# Side-chain replacements in a minibinder against an ArsR family regulator

The target is an ArsR family transcriptional regulator from Methanobacteriales.

Target sequence: MKTCEINGGKLSGKNKGEESPSQSQIDKLKEIMVILPDENRLQAQSELFKPLSDPTRLKILYLLRNGELCVCEIIFALKKPQSTISHHLNILKKAGFIKGRKEGVWIHYRLADAEIVGVIDNLTSILNEKGGF

Starting binder sequence: PSKAERLIALFNQLVAEGLSVETAAERVFDRIGAMYEAGEKDAYDVLTEFLDTVEPGLSKEDQAGFHKAFIKLMAFRDELDAQ

Every structure and binding outcome described here is a computational prediction, not a measurement.

1. When introduced into the binder, Asp52 to Tyr is predicted to impair binding. Asp52, in helix 3, lies near the target's Asp54, so removing its negative charge might seem helpful. The tyrosine candidate cannot be placed reliably on the target, however, perhaps because the ring is too bulky here. The starting design remains the baseline.

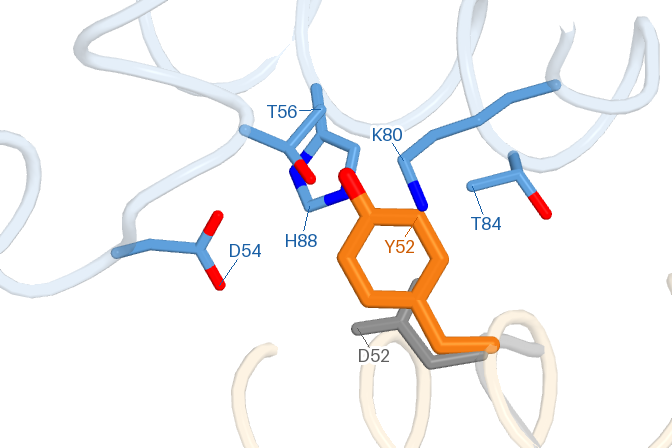
Asp52 to Tyr, overlaid on the earlier pose near target Asp54, Lys80, Thr84 and His88, with the old side chain gray, the new one orange and target residues blue. The close-ups each come from a single predicted structure, whose polar contacts are dashed; the text counts only contacts that most of the models share.

2. Gly65 to Ala with Arg77 to Lys, both in the binder's helix 4, strengthens predicted binding. Position 65 makes no lasting target contact with either residue. Arg77 grazes the target's His87 and Asn90, whereas Lys77 sits near the like charge of target Lys94, so the contacts do not explain the gain. Alanine may stabilize the helix, but its effect is not isolated. This candidate becomes the baseline.

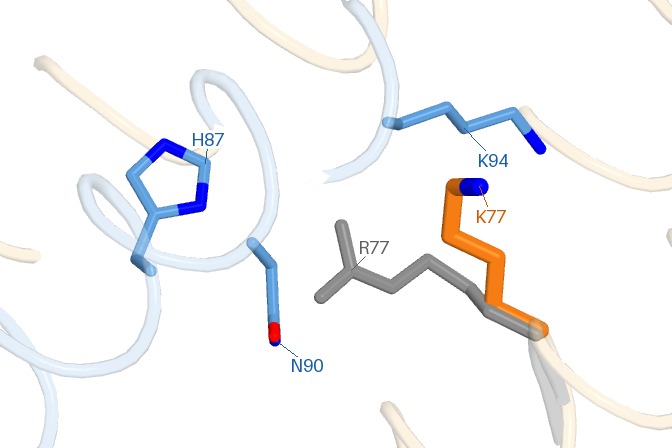
Arg77 to Lys, with target His87, Asn90 and Lys94.

3. The Phe70 to Tyr candidate brings no clear gain or loss in modelled binding. Either ring, projecting from helix 4, rests against the target's Ser83, Ser86 and His87. The added hydroxyl forms hydrogen bonds with target Asn90 and the His87 backbone, and binder Thr48 also comes to lie against His87. These bonds may only repay the cost of taking the hydroxyl out of water. Phe70 stays.

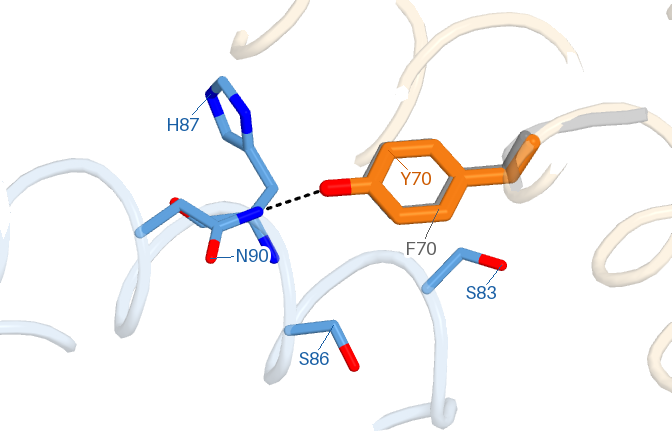
Phe70 to Tyr, with target Ser83, Ser86, His87 and Asn90.

4. With Phe70 to Ile, predicted affinity is far lower than that of the baseline. No dependable binding arrangement emerges. A shorter, branched side chain probably cannot cover target Ser83, Ser86 and His87 as the flat ring of phenylalanine or tyrosine does. The replacement is discarded.

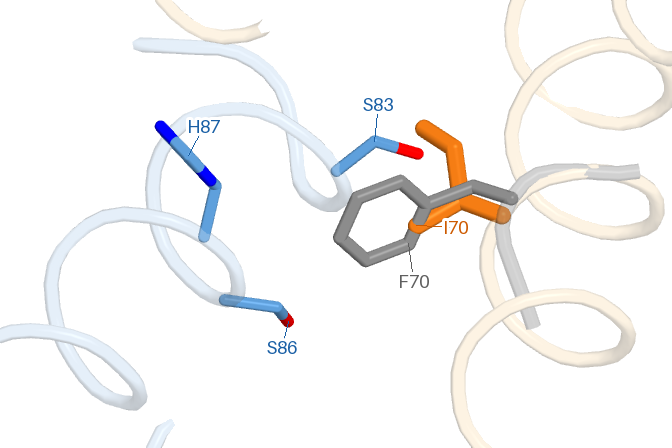
Phe70 to Ile, overlaid on the earlier pose beside target Ser83, Ser86 and His87.

5. Introduced together into helix 3, Leu47 to Gln and Glu55 to Arg are a large setback for predicted binding, and the complex becomes uncertain. In the baseline, Leu47 leans on the target's His87. Glu55 lies against target Pro81 and Ser83 and hydrogen-bonds to both the side chains and the backbone of Ser83 and Thr84. These residues begin a target helix, where exposed backbone NH groups typically welcome a carboxylate. Arginine should suit that site poorly, though the polar Gln47 may also contribute. Neither is kept.

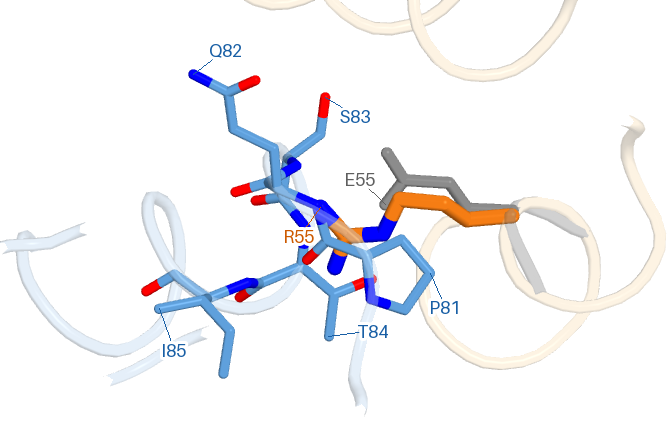
Glu55 to Arg, overlaid on the earlier pose beside target Pro81 through Ile85.

6. When introduced into the binder, Phe66 to His and Phe70 to Trp are predicted to impair binding severely. The baseline's phenylalanines both touch target Ser83, and Phe70 extends over Ser86 and His87. The candidate has no trustworthy placement. Tryptophan may be too large or histidine too polar, and the pair cannot distinguish these causes. Both phenylalanines stay.

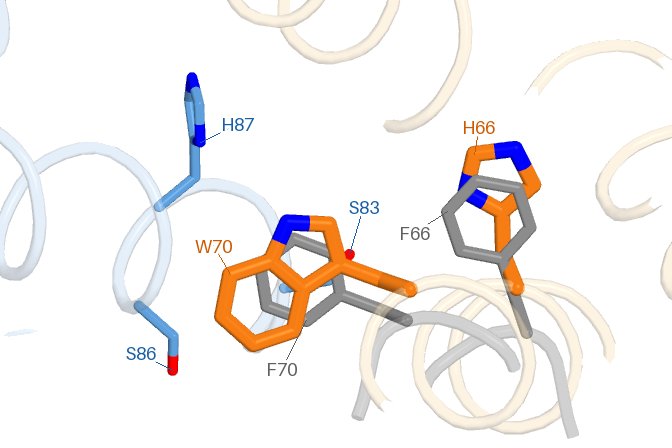
Phe70 to Trp and Phe66 to His, with target Ser83, Ser86 and His87.

7. Ala64 to Lys, His67 to Asn and Asp81 to Glu, all in helix 4, greatly weaken predicted binding. In the baseline, Ala64 has no consistent target contact, His67 fits against and hydrogen-bonds to target Gln82 and Ser83, and Asp81 forms a salt bridge with target Lys94. The candidate's position is unresolved. Loss of the histidine ring is a plausible cause, since Glu81 at least preserves the charge. The baseline stands.

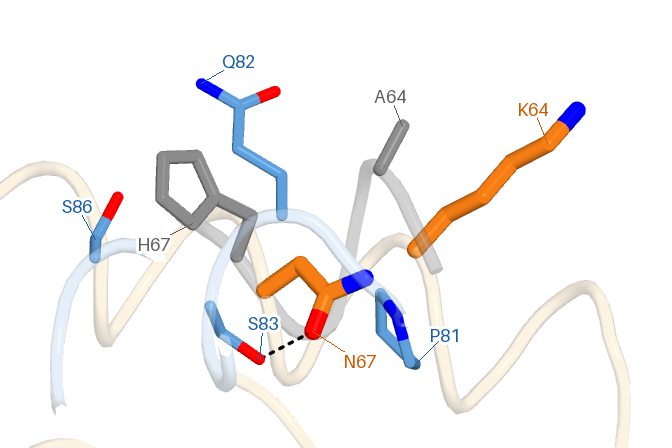
His67 to Asn and Ala64 to Lys, with target Pro81, Gln82, Ser83 and Ser86.

8. The Tyr44 to Asp candidate is one to keep, with far better predicted binding. This helix 3 position touches the target's Ile91 before and after, and its backbone now hydrogen-bonds to target His87. The smaller side chain may let the helix settle more closely, and its negative charge may complement nearby target Lys94. Because the replacement is made alone, the gain belongs to it. This is the new baseline.

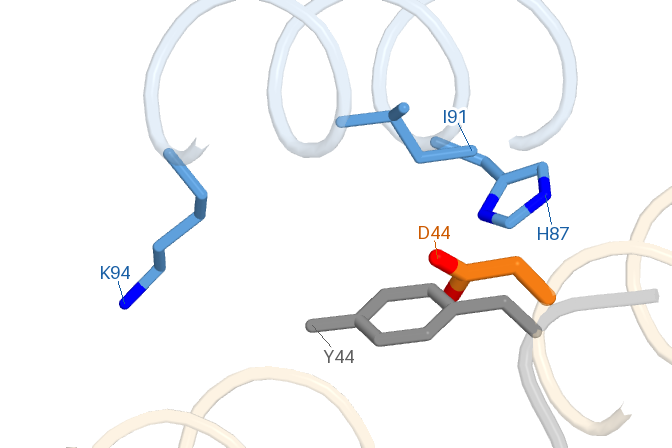
Tyr44 to Asp, with target His87, Ile91 and Lys94.

9. With Asp52 to Glu, Lys68 to Pro and Lys77 to Glu, predicted affinity is higher than that of the baseline. Asp52 only brushes target Thr84. The longer Glu52 rests against it, forms a salt bridge with target Lys80 and hydrogen-bonds to target His88, while the backbone of binder Leu51 gains a hydrogen bond to Thr84. Position 77 trades a hydrogen bond with target Asn90 for a salt bridge with Lys94. Position 68 makes no regular target contact, and proline usually strains a helix. The glutamates therefore seem the likelier contributors, but all three replacements enter the baseline together.

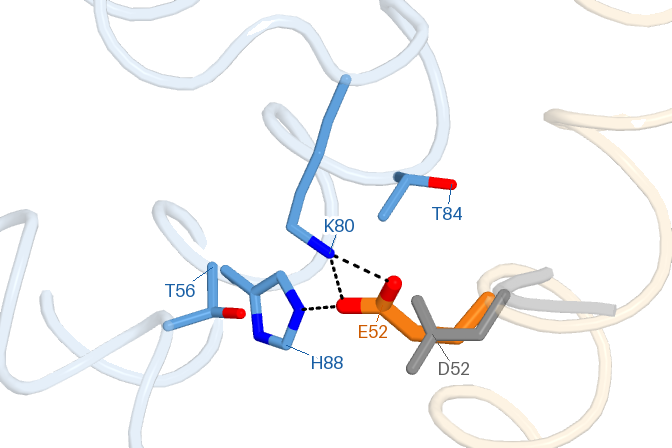
Asp52 to Glu, with target Thr56, Lys80, Thr84 and His88.

10. Introduced into the binder, Leu51 to Asp, Glu55 to Asp and Met74 to Ser are a major setback for modelled binding, leaving no credible pose. In the baseline, Leu51 covers target Ser83, Thr84 and His87, and Met74 in helix 4 lies against target Asn90. Both replacements remove nonpolar surface, and Asp51 may bury a charge. Asp55 keeps its carboxylate but may fall short of Ser83 and Thr84. None is retained.

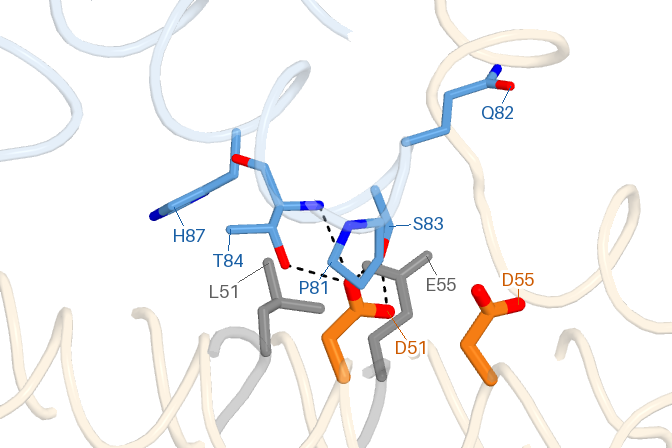
Glu55 to Asp and Leu51 to Asp, with target Pro81 through Thr84 and His87.

11. When introduced together, Glu52 to Asp, Glu55 to Val and Glu77 to Met are predicted to impair binding greatly. Asp52 loses target Lys80 and His88 and scarcely reaches Thr84. Val55 still touches target Pro81, but its side chain cannot form hydrogen bonds. Met77 gives up the salt bridge and only skims target Asn90 and Lys94. Binder Leu51 also loses contact with Ser83 and Thr84, suggesting that the damage spreads beyond the replaced residues. The glutamates stay.

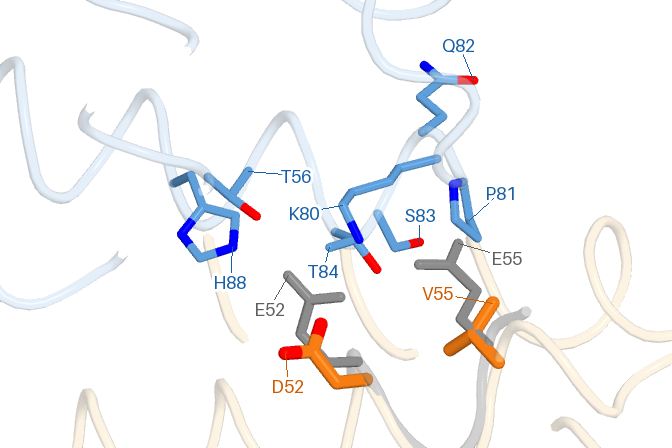
Glu55 to Val and Glu52 to Asp, with target Lys80 through Thr84, Thr56 and His88.

12. Leu47 to Met with Glu55 to Gln, in helix 3, weakens predicted binding. Methionine preserves the contact with target His87. Glutamine keeps the Pro81 contact and a hydrogen bond to Thr84, but loses Ser83 and the bonds to the target backbone. Binder Leu51 again parts from Ser83 and Thr84. Since glutamine is about as long as glutamate, the result suggests that the carboxylate itself matters, although Met47 could share the blame. The candidate is set aside.

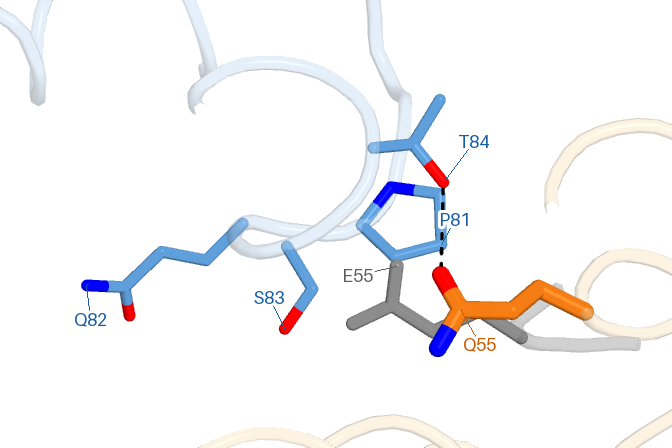
Glu55 to Gln, with target Pro81 through Thr84.

13. The candidate carrying Glu55 to His and Met74 to Phe is one to drop, with much poorer predicted binding. Its placement is too uncertain to yield contacts. Histidine is unlikely to reproduce the carboxylate's bonds to target Ser83 and Thr84, and a rigid phenyl ring may fit beside target Asn90 less readily than flexible methionine.

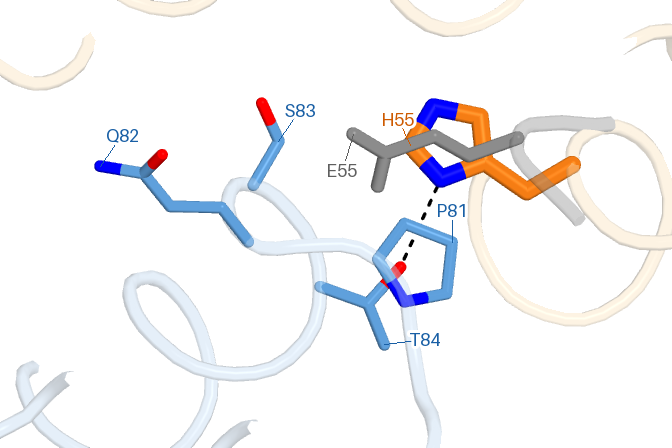
Glu55 to His, with target Pro81 through Thr84.

14. With Tyr36 to Gln and Asp81 to Gln, predicted affinity is about the same as that of the baseline. Position 36, in helix 2, loses a marginal contact with target His87. Gln81 gives up the salt bridge to target Lys94, but binder Asp44 forms one instead, which may compensate. The baseline is unchanged.

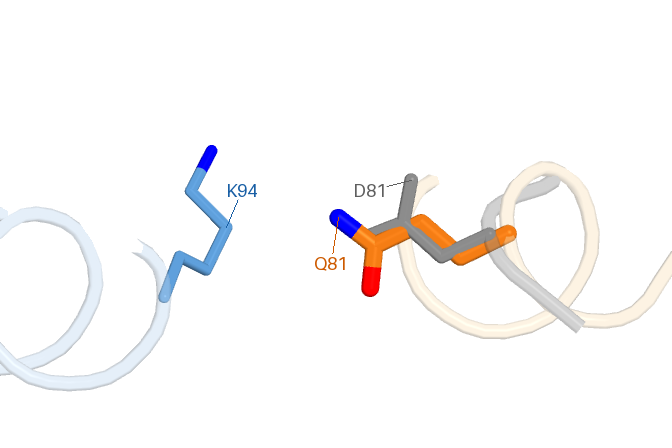
Asp81 to Gln, with target Lys94.

15. Introduced into the binder, Arg27 to Lys, Thr48 to Ser and His67 to Asn are a large setback for predicted binding. Position 27, in helix 2, has no persistent target contact, and Ser48 preserves threonine's hydrogen bonds to target His87. Asn67 still bonds to target Ser83 but loses Gln82 and the ring's close fit. Binder Glu55 loses part of its hold on Ser83, and Leu51 loses its backbone bond to Thr84. The contacts point toward position 67 without isolating it. Nothing is carried forward.

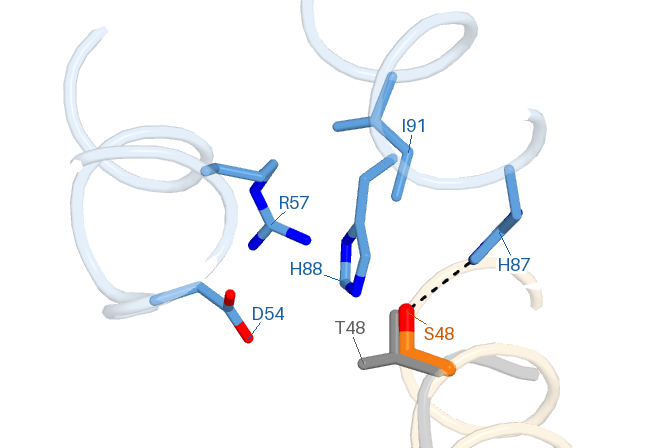
Thr48 to Ser, with target Asp54, Arg57, His87, His88 and Ile91.

16. When introduced into helix 4, Phe66 to Met and His67 to Asn are predicted to impair binding. Met66 loses the contact with target Ser83, and Asn67 again keeps only a hydrogen bond to it. Binder Leu51 separates from Ser83 and Thr84, and a new salt bridge between binder Asp44 and target Lys94 does not make up the loss. Asn67 thus fares poorly with different partners, which supports a role for the histidine. The baseline is retained.

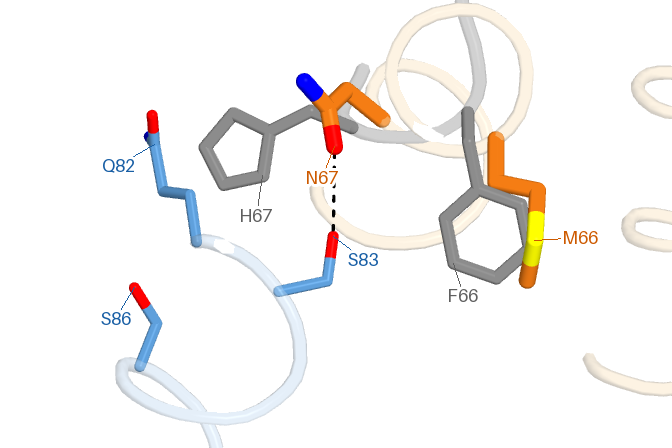
His67 to Asn and Phe66 to Met, with target Gln82, Ser83 and Ser86.

17. Met35 to Leu in helix 2, with Ala64 to Lys and Asp78 to Glu in helix 4, leaves predicted binding essentially as it is. Positions 35 and 64 stay clear of lasting target contact, and position 78 loses a faint one with target Lys94. That lysine switches its salt bridge from binder Asp81 to Asp44. The tolerance of Lys64 suggests that it is not the main problem in candidate 7. These replacements are not adopted.

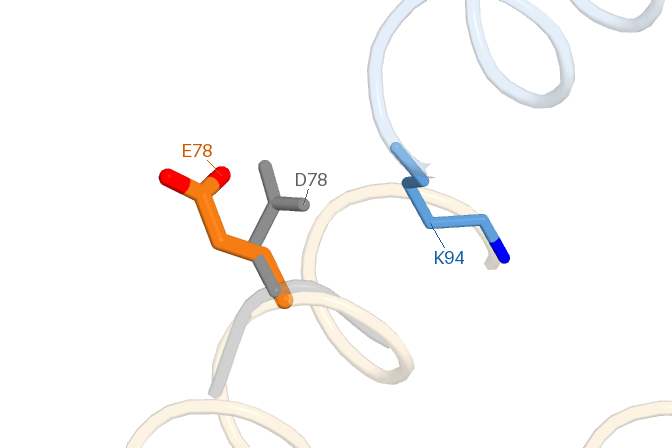
Asp78 to Glu, with target Lys94.

The best design overall is candidate 9, which has a confidently modelled interface and is predicted to bind far better than the start. It carries Tyr44 to Asp, Asp52 to Glu, Gly65 to Ala, Lys68 to Pro and Arg77 to Glu, the last by way of lysine.

Final binder sequence: PSKAERLIALFNQLVAEGLSVETAAERVFDRIGAMYEAGEKDADDVLTEFLETVEPGLSKEDQAAFHPAFIKLMAFEDELDAQ

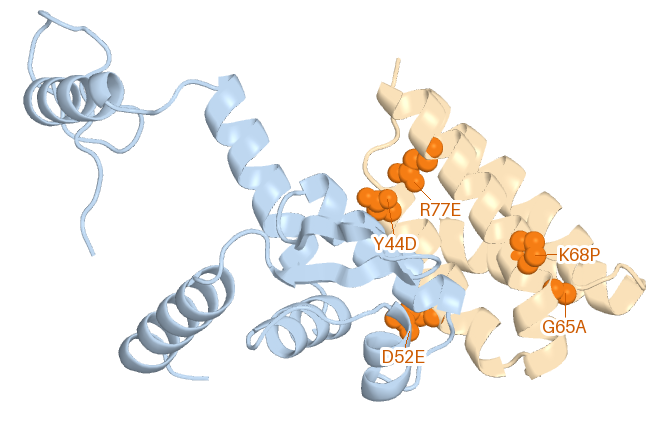
The final complex, with the target pale blue, the binder pale orange and side chains that differ from the start shown as orange spheres.

The predictions favor a binder whose helices 3 and 4 cover the target from Lys80 to Lys94. At target Ser83 and Thr84, they favor Glu55 for its reach and charge, with Leu51, Phe66 and His67 fitted around it and Pro56 and Gln63 beside target Pro81. Every candidate that replaces Glu55 or His67 fares worse, though always with other replacements present. Target His87 is served by nonpolar Leu47 and Leu51, a hydroxyl at position 48 and phenylalanine or tyrosine at 70, while Met74 covers target Asn90.

Toward the edges, the predictions favor acidic side chains: Glu52 reaching target Lys80 and His88, the small Asp44 beside target Ile91, and Glu77 and Asp81 near target Lys94, whose salt-bridge partners appear partly interchangeable. They argue against tyrosine at 44 or 52, isoleucine at 70, and combinations that shorten or neutralize Glu55 or strip the rings and nonpolar side chains from around target Ser83 and His87.